Q: The target is a bacterial RNA methyltransferase: MAFDEGLAERIRDVLVKTPRITERRMFGGVAFLSDGHMFVGLIGDVLMARVGPEYYAAALERKYVREMDFTGKPMKGYVYVDPAGIAGDEELEEWVMRCRAFVKTLPPKHENEPVPKIRKAKRAKARSTAR
The starting design is an 81-residue minibinder: MNADEWFTQFMKYLKRKLPNDKEIHKRAYRTWFGVFYTQGLNPEDVGLEKFVPIMEYFLKRYPKAREVKDEFLKVIKKLSQ

Predicted complex (target, then binder):
């Protein structure tokens, strides 16, 4: 399954003046990252939107928005937005920039994210208790 | 093999067994993408240890595909051993 390349280009247009944006293709889709944090993604023509915990309830009340529950439990702070909800450029821009604004509240990852060294004992203590 | 490569193998098998169920194909892509997207993971950094739990969850949630499990586990044994 590929992602809608036209929709991806529309997202790139929204982000044209936004610094430190990267893309990652995986599992037939594409994710957009701001300072190493994924904030929106595409599979087919459906937008995956990381809106964050504060906006989540309000996001779910908007038309064409569905819970992201592929694990059998809703993923709090994440929603799907169906094509009708992003057909207009203003709607797409609002979703994209909202999600980017949320992840900007997080510490940057790419500068503090070395290649994972699986099986380090220090990681087990630090990561299991960190919040 | 990394998680994206294992997923490619799984999709080949899933499409062979359920060639006409486009919806289940779509749901498989969404499941793996969604897990990695929400967990902030790069498939190049993880392999079978992350792939298998997701596959078992997917097959439990979508029972039509459950018969695929035993055959794909044989594929895993051959390719990972």
């Amino acid at each position: 399954m590929a992602f809608d390349e036209g929709l991806a280009e529309r997202i790139r247009d929204v982000l044209v003046k936004t610094p430190r944006i990267t893309e990652r293709r995986m599992f037939g889709g594409v994710a957009f990252l701001s300072d190493g944090h994924m904030f929106v993604g595409l599979i087919g023509d459906v937008l995956m939107a990381r809106v964050g915990p504060e906006y989540y309830a309000a996001a779910l009340e908007r038309k064409y928005v569905r819970e992201m529950d592929f694990t059998g439990k809703p993923m709090k702070g994440y929603v799907y937005v169906d094509p009708a909800g992003i057909a207009g450029d203003e709607e797409l821009e609002e979703w994209v920039m909202r999600c980017r604004a949320f992840v900007k509240t997080l510490p940057p990852k790419h500068e503090n994210e070395p290649v994972p060294k699986i099986r380090k004992a220090k990681r087990a203590k630090a990561r299991s208790t960190a919040r | 093999m990394n998680a994206d490569e294992w997923f490619t193998q799984f999709m080949k098998y899933l499409k062979r067994k359920l060639p006409n169920d486009k919806e289940i194909h779509k749901r498989a892509y969404r499941t793996w993408f969604g897990v990695f997207y929400t967990q902030g993971l790069n498939p190049e950094d993880v392999g079978l240890e992350k792939f298998v739990p997701i596959m078992e969850y997917f097959l439990k949630r979508y029972p039509k595909a459950r018969e695929v499990k035993d055959e794909f586990l044989k594929v895993i044994k051959k390719l990972s051993q």
How does it sit?

A: Every structure and ranking here comes from computation, with no affinity measured. The binder lays helix 2 across the target's strands and neighbouring loops. Binder F33 and Y37 rest on the strands, while D4, F7, Y29, W32, F36 and P43 gather around target F27. Binder V35, T38, Y57 and R61 meet the target loop running from D69 to G72.

Q: What does F36L do to the binder?

A: It scores far below the parent. Binder F36 lies against target M26 and F27, and with leucine no reliable binding pose is predicted. The flat ring probably supplies a fit that a smaller, branched side chain cannot.

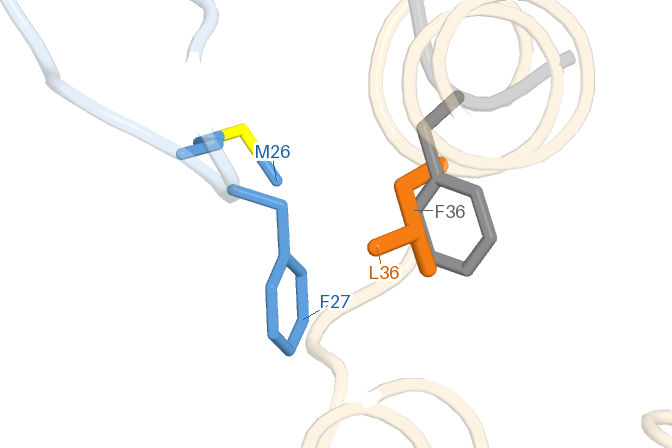
F36L beside target M26 and F27, with the old side chain gray, the new one orange and target residues blue. Each close-up shows one of several predicted models, with close polar atoms joined by dashes; the description keeps to bonds found in a majority of the models.

Q: And a larger ring, F36W?

A: This also ranks far lower, and the binder cannot be placed with confidence. Aromatic character alone seems insufficient, and tryptophan may be too bulky beside target M26 and F27.

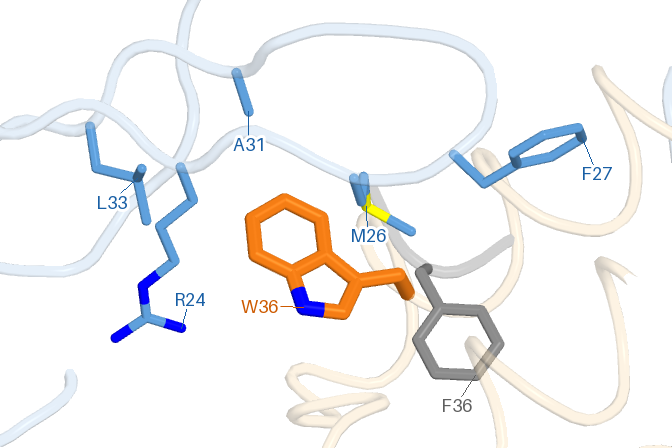
F36W with target R24, M26, F27, A31 and L33.

Q: What about F36Y?

A: Predicted binding is greatly reduced, again without a dependable pose. Tyrosine adds only a hydroxyl, so this greasy site apparently tolerates little extra length or polarity.

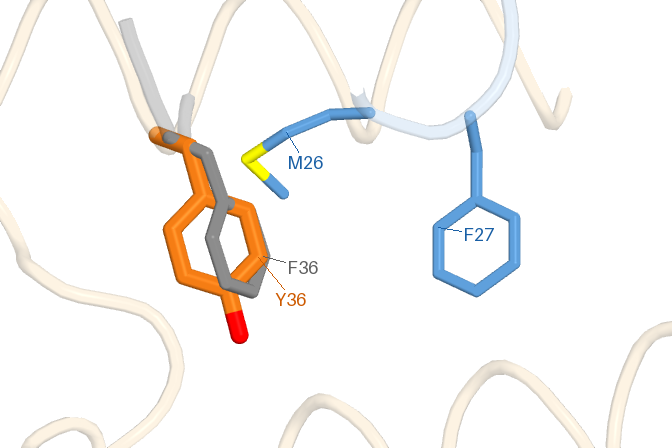
F36Y next to target M26 and F27.

Q: How does W32K fare?

A: It is far inferior by the score. Binder W32 leans on target F27, and the mutant has no trustworthy placement. A flexible, charged lysine is probably a poor cover for that ring.

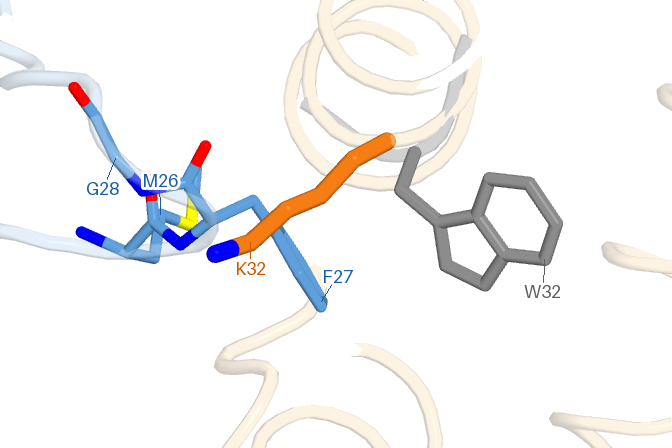
W32K laid onto the parent's pose, near target M26, F27 and G28.

Q: What about F7Y, G40Y and R61V together?

A: The mutant ranks far lower. In the parent, F7 touches target F27, loop residue G40 grazes target M38 and K109, and R61 hydrogen-bonds to the backbone of target D69. With the new pose uncertain and three changes at once, none can be singled out.

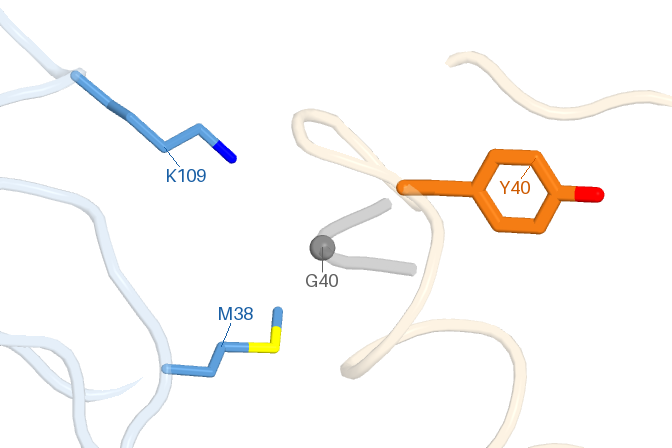
G40Y laid onto the parent's pose, near target M38 and K109.

Q: And F33I?

A: It scores far below the parent and yields no convincing pose. Binder F33 nestles among target M26, G29, V30, A31, G41, I43 and M48. The small residues there plausibly leave a hollow that a ring fills better than the shorter isoleucine.

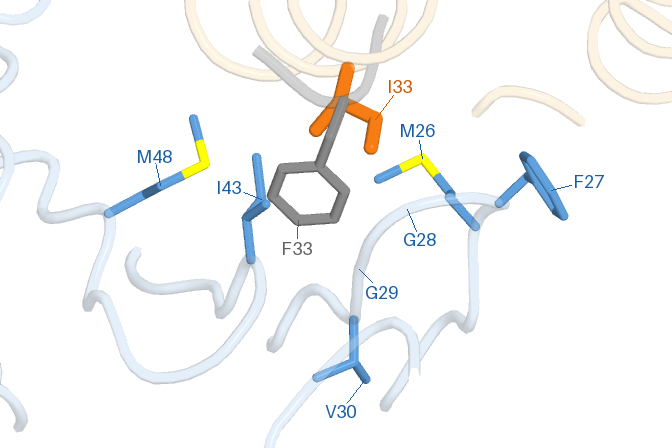
F33I with target M26, G29, V30, I43 and M48.

Q: What happens with R30Y?

A: Predicted binding is improved, and this becomes the parent. Binder R30 touches target M48 but sits near target R66, another positive charge. Tyrosine keeps that M48 contact and adds target I43 and Y80, so the gain may reflect both less repulsion and more nonpolar contact.

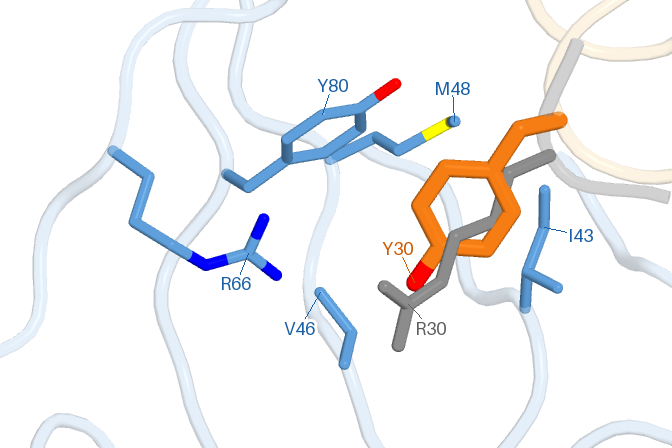
R30Y among target I43, V46, M48, R66 and Y80.

Q: How about G34P, F36M and R61Y?

A: That mutant is far inferior by the score, with no reliable pose. In the parent, G34 skims target F70, F36 meets target M26 and F27, and R61 touches target T71. Proline could distort helix 2, and the F36 ring is lost, but the effects cannot be separated.

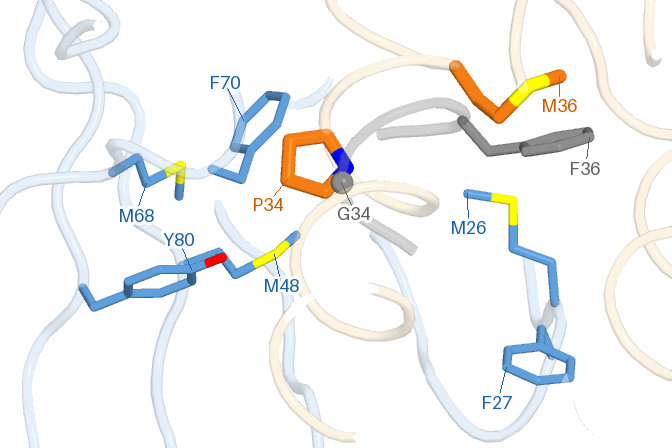
G34P and F36M with target M26, F27, M48, M68, F70 and Y80.

Q: What does W32I do?

A: It ranks lower. Isoleucine still touches target F27, as tryptophan does. The setback is milder than with lysine, suggesting that a nonpolar side chain helps here and a broad ring helps more.

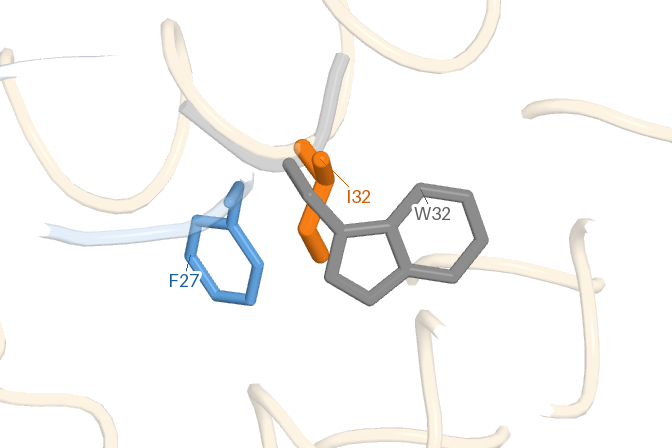
W32I beside target F27.

Q: And F36I, L41K and N42D?

A: Predicted binding is sharply reduced. Binder I36 keeps target F27 but loses M26, and K41 gives up leucine's faint contacts. The pose shifts, bringing binder R27 near the like-charged target R66, while binder Y37 loses target V40 and its hydrogen bonds to the F39 and M48 backbones. A salt bridge from binder D42 to target R24 and a contact from binder Y57 to target F70 evidently fail to compensate.

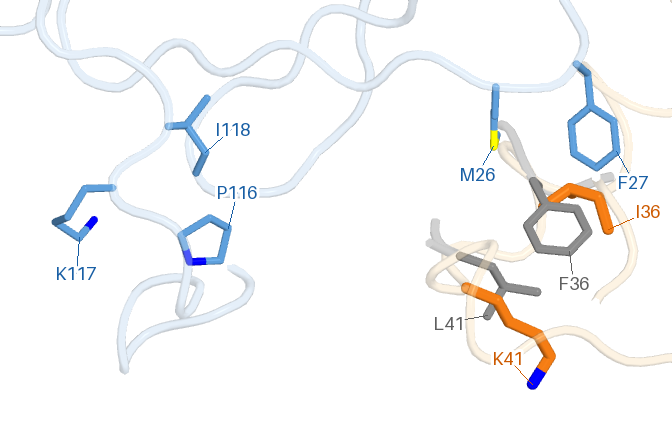
F36I and L41K with target M26, F27, P116, K117 and I118.

Q: What about D4L, Y30R and K78E?

A: The mutant scores below the parent. Binder L4 still touches target F27 but cannot make aspartate's hydrogen bond to its backbone. Binder R30 keeps target I43 while losing M48 and Y80, and position 78 has no lasting contact either way. Both interface losses may contribute.

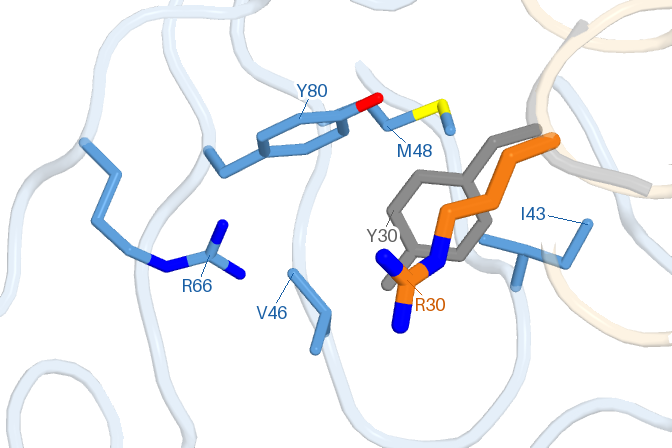
Y30R among target I43, V46, M48, R66 and Y80.

Q: How does F7N compare?

A: It is inferior by the score. Both side chains reach target F27, but a small polar amide presumably covers that ring less well than phenylalanine.

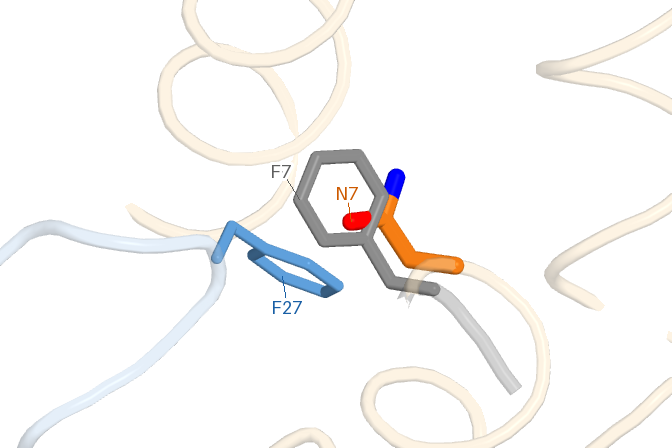
F7N beside target F27.

Q: And G34L?

A: It ranks far lower. Glycine only brushes target F70, whereas leucine reaches target M48, M68, F70 and Y80. Those added contacts do not explain the drop, though helix 2 may need a tiny residue here to sit close.

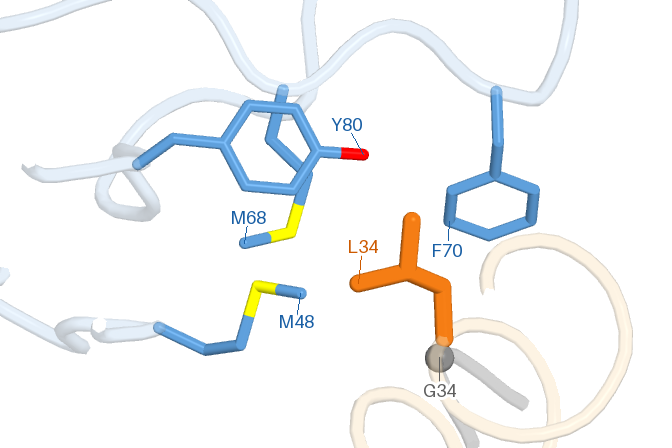
G34L with target M48, M68, F70 and Y80.

Q: What do F33L, Y37L and N42M do?

A: Predicted binding is reduced. Binder L33 loses target G29, V30 and A31, and L37 keeps only target M38 and Y78, with no hydrogen bonds. Binder F36 also loses target M26. In exchange, binder M42 adds target M38, binder D4 reaches target M26, and binder E44 forms a salt bridge with target R24. Thinner coverage of the strands probably outweighs these gains.

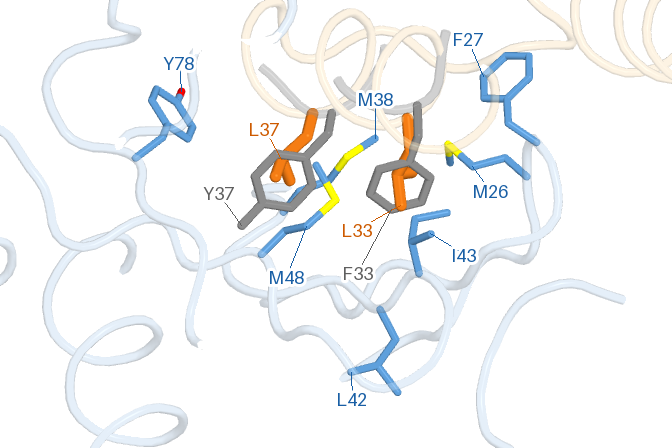
Y37L and F33L with target M26, M38, I43, M48 and Y78.

Q: What about Y37F?

A: It scores above the parent and is carried forward. Removing the hydroxyl forfeits hydrogen bonds to the backbones of target F39, M48 and R50, yet the ring still lies against target M38, F39, V40, M48 and Y78, and touches R50. Binder Y57 also gains a hydrogen bond to the backbone of target F70. Perhaps the hydroxyl's bonds do not repay the cost of burying it.

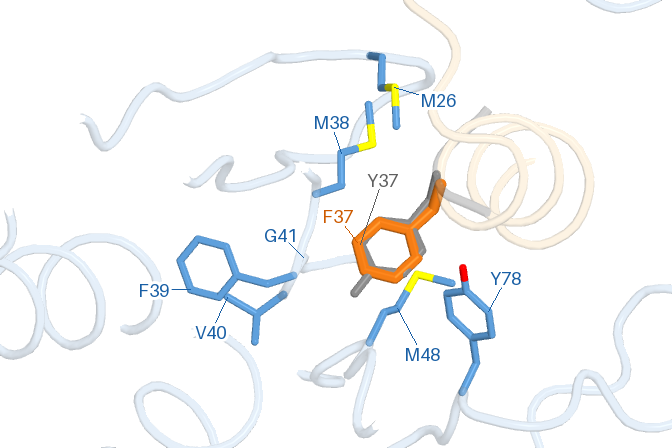
Y37F among target M38, F39, V40, M48 and Y78.

Q: And T8E, Y13V and Y57M?

A: This mutant is superior by the score and becomes the parent. Binder M57 stays against target T71 without tyrosine's hydrogen bonds to the F70 and T71 backbones, and binder R61 now settles onto target T71 and G72. Binder positions 8 and 13 make no consistent target contact before or after. The fit against that loop may improve, but no single change can take the credit.

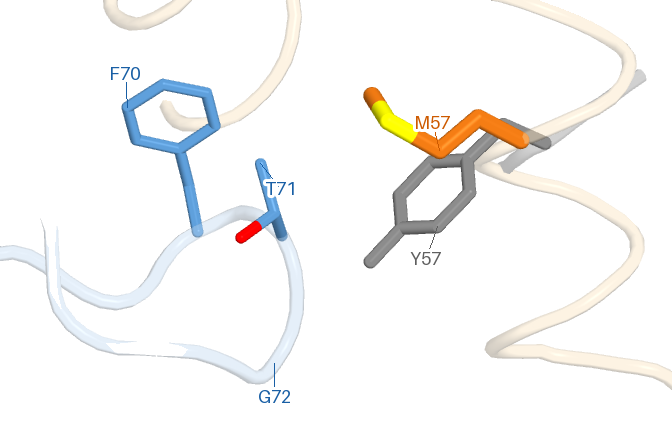
Y57M beside target F70, T71 and G72.

Q: How do Y30R, W32F and R61K fare?

A: Together they rank lower. Binder R30 trades contacts with target I43 and Y80 for proximity to the positive target R66. Binder K61 only grazes the target loop, losing arginine's hydrogen bonds to the D69 and F70 backbones. Binder F32 still meets target F27, although D4 no longer rests against it, and binder Y29 gains target I43. Arginine's earlier showing at position 30 makes it a likely contributor.

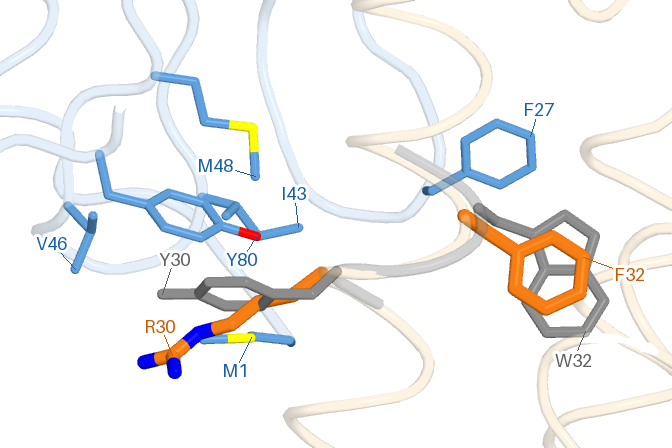
Y30R and W32F with target F27, I43, M48 and Y80.

Q: Which design ranks highest overall?

A: The one carrying T8E, Y13V, R30Y, Y37F and Y57M, which scores far above the start: MNADEWFEQFMKVLKRKLPNDKEIHKRAYYTWFGVFFTQGLNPEDVGLEKFVPIMEMFLKRYPKAREVKDEFLKVIKKLSQ

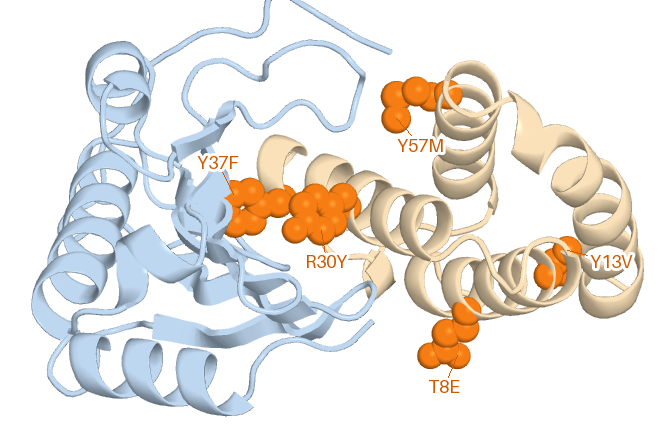
The final complex, with the target pale blue, the binder pale orange and side chains that differ from the start as orange spheres.

Q: What does this target want from a binder?

A: The predictions favor an aromatic face on helix 2. That means F33 and F37 on the target's strands, F36 against target M26 and F27, and Y30 against target I43 and Y80. They also favor enclosing target F27 with the broad rings of binder F7 and W32. Binder D4 and R61, which hydrogen-bond to the target backbone, and M57 beside target T71 are supported less directly, since they vary only alongside other changes.

On the binder, the predictions disfavor replacing F36 even with another ring, shrinking F33, and putting asparagine at 7 or positive charge at 30 or 32. Position 34 is best left as glycine among the residues tried. Extra contacts or hydrogen bonds alone do not ensure better predicted binding, as leucine at 34 and tyrosine at 37 show.